# Reading the interface of a minibinder for a HAD family phosphatase

The target is a HAD family phosphatase from a Candidatus Woesearchaeota archaeon: MMFKALIFDMDGVLVDSHPYIWHSFQEVLREQEIILSDKEIKQYIGLSLRDQMEIWKKEYGLRGYTVEEFSQKSGKIQFDLIEKNHKHDQYIYSFINQAKKQGMRLAVATNSSRWRADKMLEVLNIKKYFDVLVTSDDVTNHKPHPDMFLLAAERLGVHPKQCIVFEDALSGIQGAKNANMKAVALITRFHTRKELEEAHLVINDFSEIDMQQLVELYKKE

The starting binder has 65 residues: SRMRRRAKRARDELRAARRAGDYAGGIQFLRDAIAALGDDEDDQEFRRHLEQLLVRFQRELAKQQ

The two are predicted to dock like this:
């Protein structure tokens, strides 16, 4: 007895994108002479781009961008940086291939826009592995609301209890649990193991999880 | 903080230069600011920001020709 579907967050899970996101934001802000240190830009983690831009407009005089314009400009910088610098994670690739061999269905569920999600998966050369992509454009309520995960299960044709979610953010872990799905948390740049303890399993990277552990997680209450 | 204060000073100076069309003056400010930095981690980070602004101001000066 095993899960029928794996649902992956994108940023922090399929790609360690945050350093590129921060660099891209700093680069766009510098065009208007706004200098934010690494420490300062990292302190906005957890806020939407819209909320960050409202702060930047008020505190630093950022002008002339809609959220969409800023997102597209910074996104292009991110894709260039990832194409040049990102190292393929053999453990994620191996894990995905093993899941596909066992007939599991795969989805991405991300708070990112469809434009950024599609382009990111293309640049990473992993788009072909996913049967479903759910983005912020597909739902009204974002994580920690369960809508994205429930929509992913619906489009995959599986029951929520047959799904397991991979996430690095507390809001995503909470969203998965609110969808009645098991959740695996990855320790990344922002949360300690203790902060992620409400997940059903906490790992440092995909070398720490295999198909047998998925069988065991499926059997647990 | 020291980072916030020097970032604000650079922002104010460079915006004034840009608004006046004085990219050469902005370039001189940036060179002086970079030359004043030491080698500690915070100064190395600030240097990277100033160097990126320098490239941008040099590009803008070239467009005025």
């Amino acid at each position: 007895m095993m899960f029928k579907a794996l649902i992956f967050d994108m940023d922090g899970v399929l790609v360690d994108s945050h350093p590129y996101i921060w660099h891209s934001f700093q680069e766009v802000l510098r065009e208007q002479e706004i200098i934010l240190s690494d420490k300062e830009i990292k302190q906005y983690i957890g806020l939407s781009l819209r909320d960050q831009m409202e702060i930047w407009k008020k505190e630093y005089g950022l002008r002339g961008y809609t959220v969409e314009e800023f997102s597209q400009k910074s996104g292009k910088i991110q894709f260039d940086l990832i194409e040049k610098n990102h190292k393929h994670d053999q453990y994620i690739y191996s894990f995905i291939n093993q899941a596909k061999k066992q007939g599991m269905r795969l989805a991405v569920a991300t708070n990112s826009s469809r434009w950024r999600a599609d382009k990111m998966l293309e640049v990473l050369n992993i788009k072909k592995y996913f049967d479903v992509l759910v983005t912020s454009d597909d739902v009204t309520n974002h994580k920690p609301h369960p809508d994205m995960f429930l929509l992913a299960a619906e489009r995959l044709g599986v029951h929520p209890k047959q799904c397991i979610v991979f996430e690095d953010a507390l809001s995503g872990i909470q969203g998965a649990k609110n969808a009645n799905m098991k959740a695996v948390a990855l320790i990344t740049r922002f949360h300690t193991r203790k902060e992620l303890e409400e997940a059903h399993l906490v790992i440092n990277d995909f070398s720490e999880i295999d198909m047998q552990q998925l069988v065991e997680l499926y059997k647990k209450e | 903080s020291r980072m916030r204060r020097r970032a604000k000073r650079a922002r104010d100076e460079l915006r004034a230069a840009r608004r006046a069309g004085d990219y050469a003056g902005g370039i001189q400010f940036l060179r002086d600011a970079i030359a004043a930095l030491g080698d500690d981690e915070d100064d190395q980070e600030f240097r990277r920001h100033l160097e990126q602004l320098l490239v941008r101001f040099q590009r803008e000066l070239a467009k005025q020709q």

The site centers on target loop E33–S37, flanked by helical residues including R30, E31, D38 and E40, with Y60 and R63 nearby. The binder meets it with helix 1 (including positions 3–18) and helix 3 (including positions 45–57). All structures here are computed models, and the outcomes are predictions drawn from them, not measurements.

## M3→Q/R4→K/R56→M

Binder M3 rests on target S37, R4 forms a salt bridge with target E40, and R56 lies against target E31. What follows from changing all three?

The mutant is predicted to be beneficial and becomes the parent sequence. Each new residue keeps its partner, although K4 makes no salt bridge. Binder A7 and R18 lose some packing, and R15 approaches target R63. Apparently positions 4 and 56 can manage without charge pairing, but no single change can take the credit.

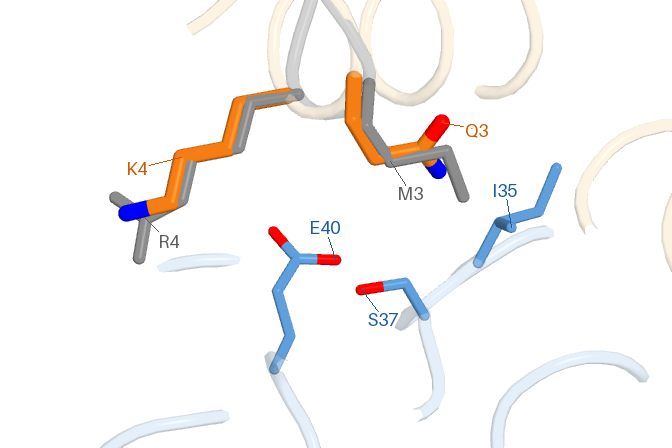
M3→Q/R4→K near target I35, S37 and E40, with old side chains gray, new ones orange and target residues blue. The close-ups each come from a single predicted structure, whose polar contacts are dashed; a bond that most other predictions lack is treated as absent in the text.

## A7→I/F46→L/R48→K

Binder A7 grazes target I35, F46 presses against it, and R48 has no lasting target contact. How does this reshaping fare?

The predicted effect is strongly negative, with no reliable binding arrangement. Adding bulk at 7 while removing the ring at 46 may spoil the fit around target I35.

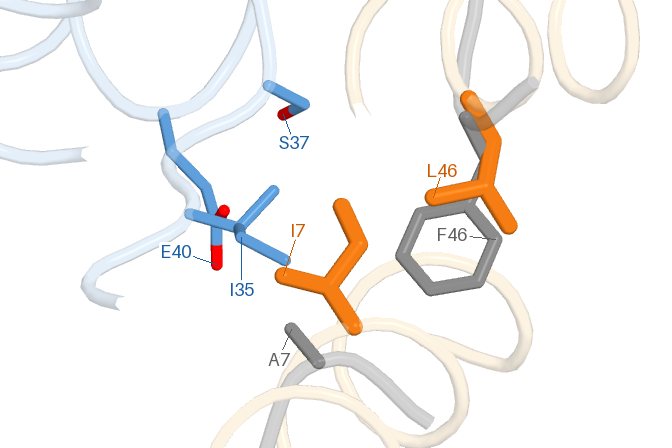
A7→I/F46→L beside target I35, S37 and E40.

## L53→Y

Binder L53 nestles among target R30, E33 and I35. Does tyrosine suit this spot?

This change is predicted to be severely deleterious, and the binder can no longer be placed with confidence. A space that fits leucine is probably too tight for a rigid ring with a polar tip.

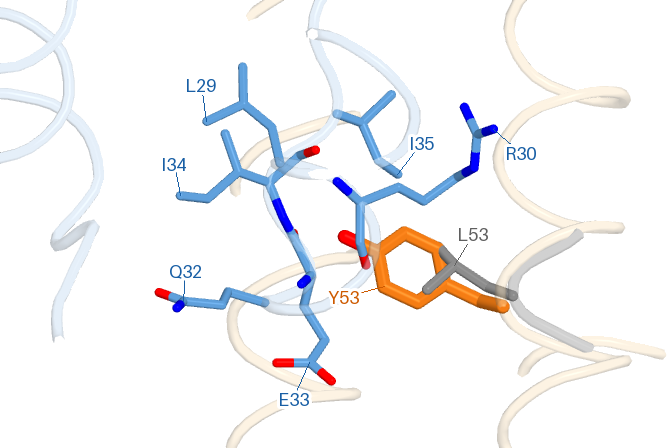
L53→Y overlaid on the parent's pose, near target R30, E33 and I35.

## A7→V/F46→L/M56→N

Binder A7 and F46 border target I35, while M56 touches target E31. What do valine, leucine and asparagine do here?

Together they have a strongly negative predicted effect and leave the pose uncertain. Packing around target I35 may again suffer, and asparagine may be too short to reach target E31.

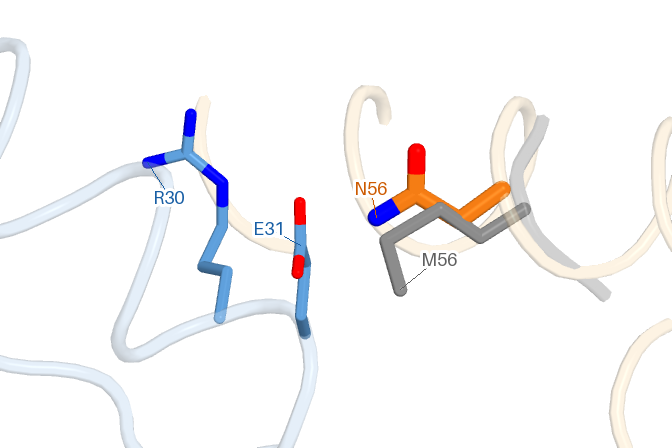
M56→N beside target R30 and E31.

## M56→V

Binder M56 extends from helix 3 to target E31. What happens with another nonpolar residue there?

Valine is predicted to be deleterious. It makes no steady target contact, and binder R18 also moves away from target R63. Reach probably matters: arginine and methionine both touch target E31, whereas short, branched valine does not.

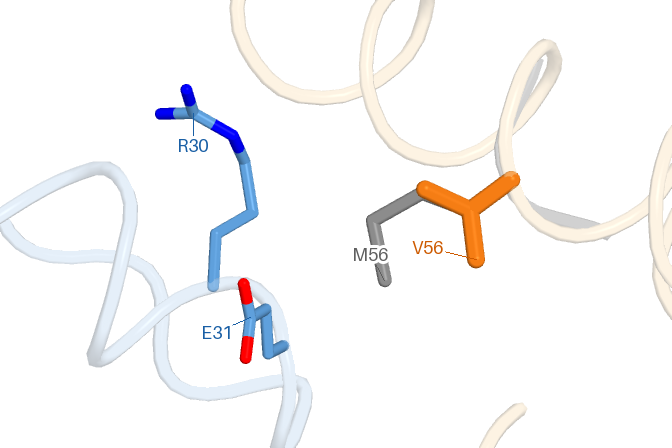
M56→V with target R30 and E31.

## F57→Y

Binder F57, on helix 3, only brushes target E33. What does an added hydroxyl do?

The predicted effect is positive, and this mutant becomes the parent sequence. Y57 lies against target E33 and hydrogen-bonds to it. Binder R15 gives up its salt bridge with that glutamate but also leaves the like charge of target R63. The gain probably comes from offering the carboxylate a donor while preserving the ring.

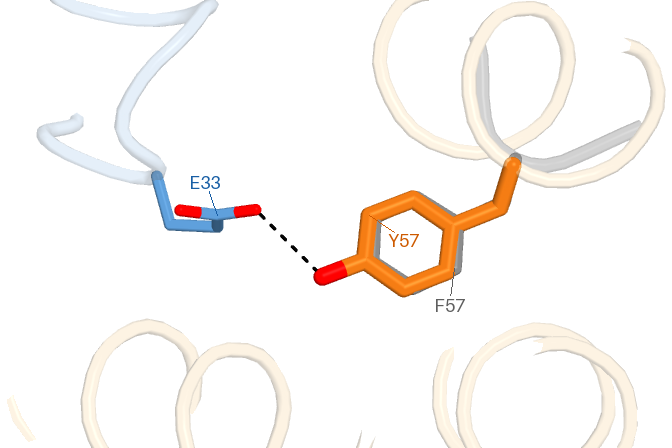
F57→Y beside target E33.

## K4→D/R18→Y/F46→L

Binder K4 touches target E40, R18 pairs with target E33 near target R63, and F46 covers target I35. How does this combination compare?

It is predicted to be highly deleterious, and no dependable pose emerges. Aspartate may repel target E40, tyrosine cannot form a salt bridge, and leucine offers less surface than phenylalanine. Their shares cannot be separated.

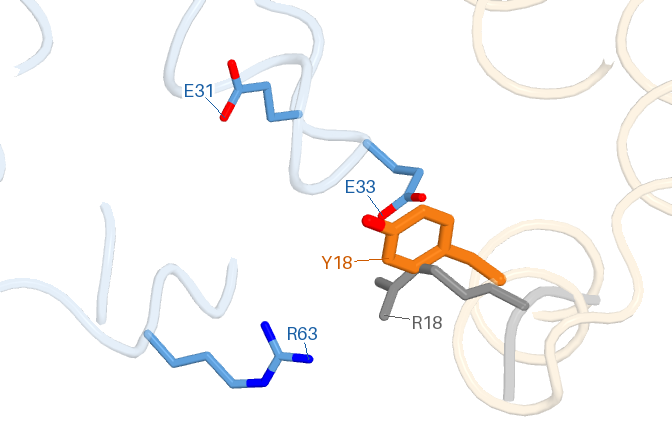
R18→Y overlaid on the parent's pose, with target E31, E33 and R63.

## L14→F/F46→L/H49→Q

Binder L14 meets target E33, and F46 meets target I35. Binder H49 spans target Q26, R30 and I35, hydrogen-bonding to the arginine. What is the effect of replacing them?

A large negative effect is predicted, with the binder's position unresolved. Glutamine can still hydrogen-bond, but losing the rings at 46 and 49 may weaken packing, while phenylalanine may crowd position 14.

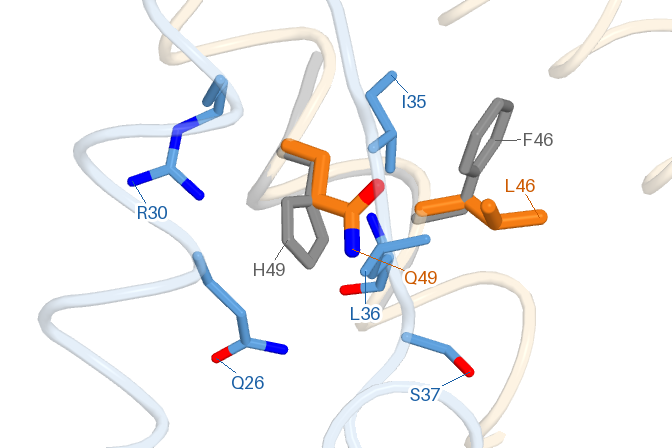
F46→L/H49→Q overlaid on the parent's pose, near target Q26, R30 and I35.

## E45→Q/L53→R/Y57→A

Binder E45 touches target S37 and D38, hydrogen-bonding to the latter's backbone despite their like charges. Binder L53 and Y57 both contact target E33. How does a more positive helix 3 perform?

The mutant is predicted to be strongly deleterious, and it docks elsewhere. Binder Q45 touches target L150 and hydrogen-bonds to target N180 and the N178 backbone. Binder R53 meets target L151 and forms a salt bridge with target E154, near R155, while binder A57 has no steady partner. Placing a charge beside target R30 and removing the tyrosine plausibly disfavor the original site.

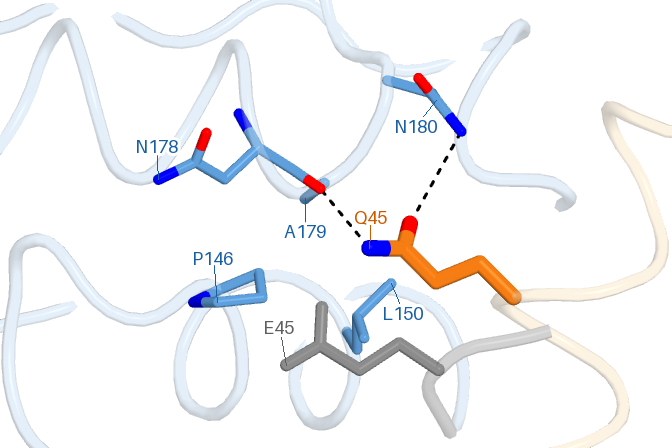
E45→Q near target L150, N178 and N180, with the parent overlaid on the mutant's pose.

## R18→L/E45→V/L50→M

Binder R18 pairs with target E33, E45 bonds to the backbone of target D38, and L50 skims target I35. What does a more hydrophobic face bring?

Its predicted effect is sharply negative, without a trustworthy pose. The changes remove charges that sit near like charges on the target, but the lost salt bridge and hydrogen bond may matter more.

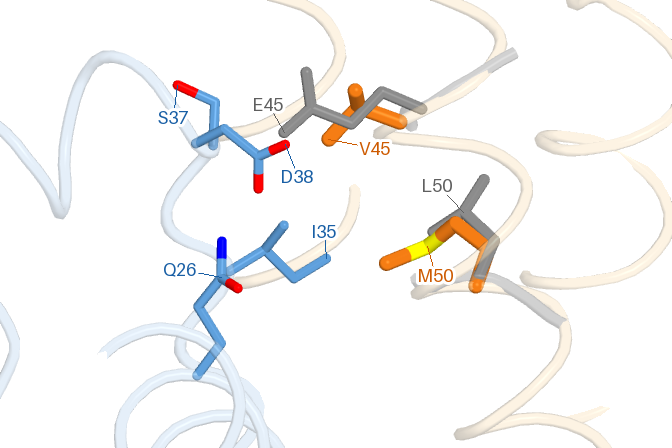
E45→V/L50→M overlaid on the parent's pose, near target I35, S37 and D38.

## L14→F

Binder L14 leans on target E33 from helix 1. How does phenylalanine fare on its own?

Even alone, it is predicted to be severely deleterious, leaving no well-defined complex. The ring probably crowds the residues around target E33. This change could therefore account for L14→F/F46→L/H49→Q, which says little about its other two positions.

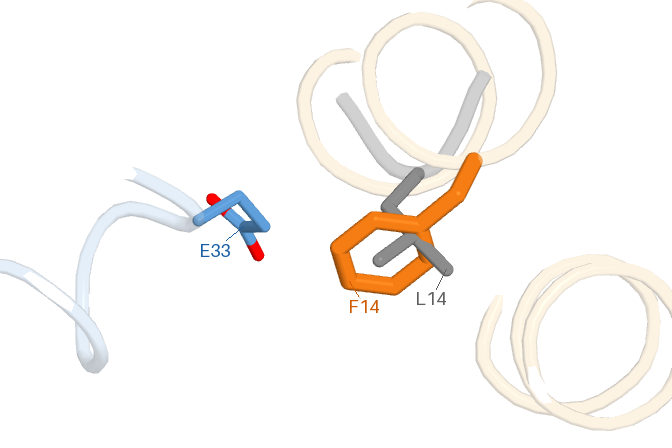
L14→F overlaid on the parent's pose, beside target E33.

## R11→K/R15→I/R18→Q

Binder R11 lies along target E33 and I34, R15 hydrogen-bonds to the backbones of target Q32 and Y60, and R18 pairs with target E33. What comes of exchanging these arginines?

The predicted effect is strongly negative, and the docking is uncertain. Isoleucine's side chain cannot donate hydrogen bonds and glutamine has no charge, so the polar network around the loop probably unravels.

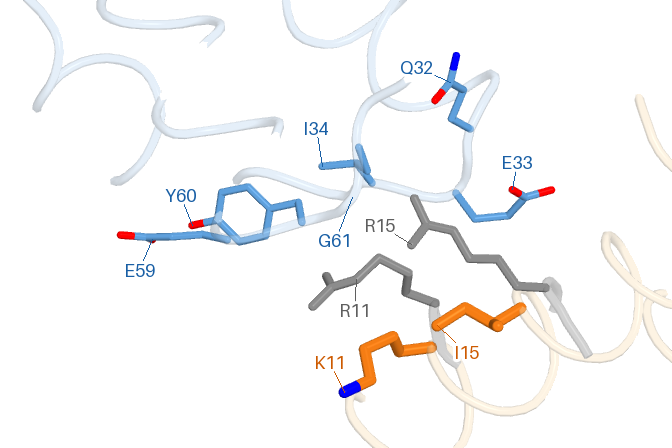
R11→K/R15→I overlaid on the parent's pose, near target Q32, E33, I34 and Y60.

## A10→D/E45→D/L50→F

Binder A10 and L50 sit at the fringe of target I35, and E45 reaches the backbone of target D38. Do two aspartates and a ring suit these positions?

They are predicted to be highly deleterious, yielding no convincing pose. Binder D10 may put a charge against nonpolar surface, D45 may fall short of the backbone, and F50 may overfill its space.

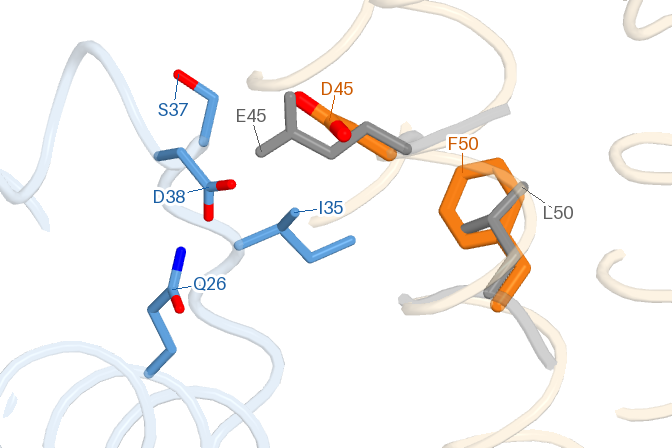
E45→D/L50→F overlaid on the parent's pose, near target I35, S37 and D38.

## L14→Y

Binder L14, like Y57, contacts target E33. What does a tyrosine do from this side?

The predicted effect is very negative, with no credible placement of the binder. Both aromatic residues tried at 14 fare poorly, suggesting a limit on size or shape that a hydroxyl cannot offset.

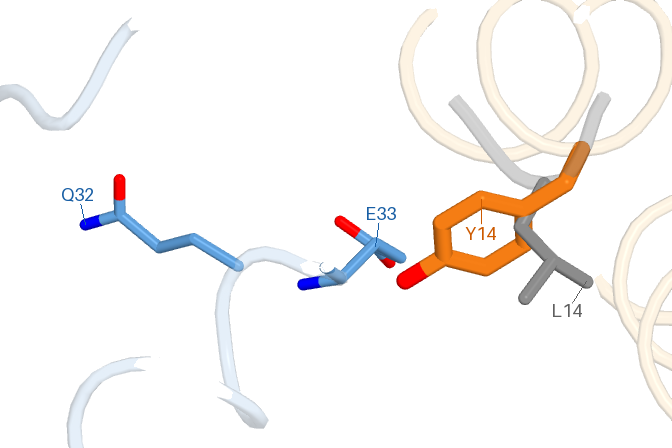
L14→Y overlaid on the parent's pose, beside target Q32 and E33.

## R15→Y/H49→V/L50→Y

Binder R15 bonds to the backbones of target Q32 and Y60, H49 bonds to target R30, and L50 lightly touches target I35. How do these replacements compare?

This mutant is predicted to be strongly deleterious, and its pose is unsettled. Lost hydrogen bonds at 15 and 49, or crowding at 50, could each contribute.

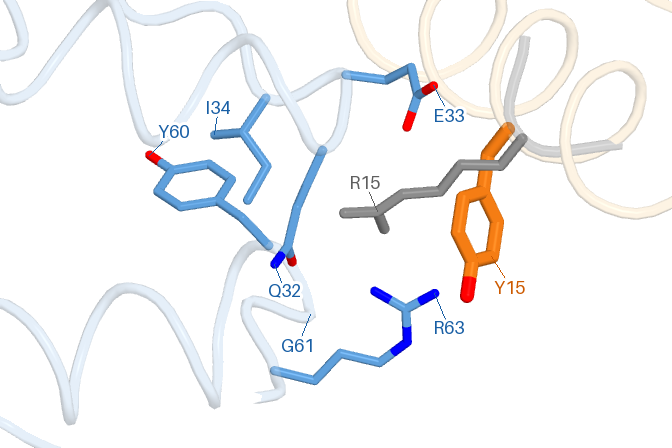
R15→Y overlaid on the parent's pose, near target Q32, E33, Y60 and R63.

## The design with M3→Q/R4→K/R56→M/F57→Y

The best design carries these changes, whose combined predicted effect relative to the start is strongly positive: SRQKRRAKRARDELRAARRAGDYAGGIQFLRDAIAALGDDEDDQEFRRHLEQLLVMYQRELAKQQ

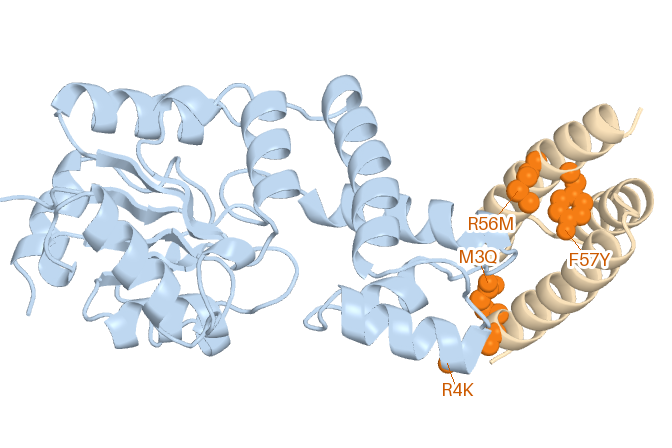
The whole complex, with the target pale blue, the binder pale orange and side chains differing from the start as orange spheres.

The predictions favor a binder that encloses target E33 and I35 with closely fitted side chains. Single changes give the clearest guidance: leucine at binder positions 14 and 53, a long side chain such as methionine at 56, and tyrosine at 57 to hydrogen-bond with target E33.

Combined changes more tentatively support keeping binder R11, R15 and R18 around the loop, E45 at the backbone of target D38, and H49 against target R30. Binder F46 also seems worth keeping against target I35, although F46→L never appears alone. Glutamine and lysine are accommodated at 3 and 4.

The models disfavor aromatic bulk at 14 and 53 and short side chains at 56. Less certainly, they argue against adding bulk or charge around target I35 and against trading the binder's polar contacts for hydrophobic surface.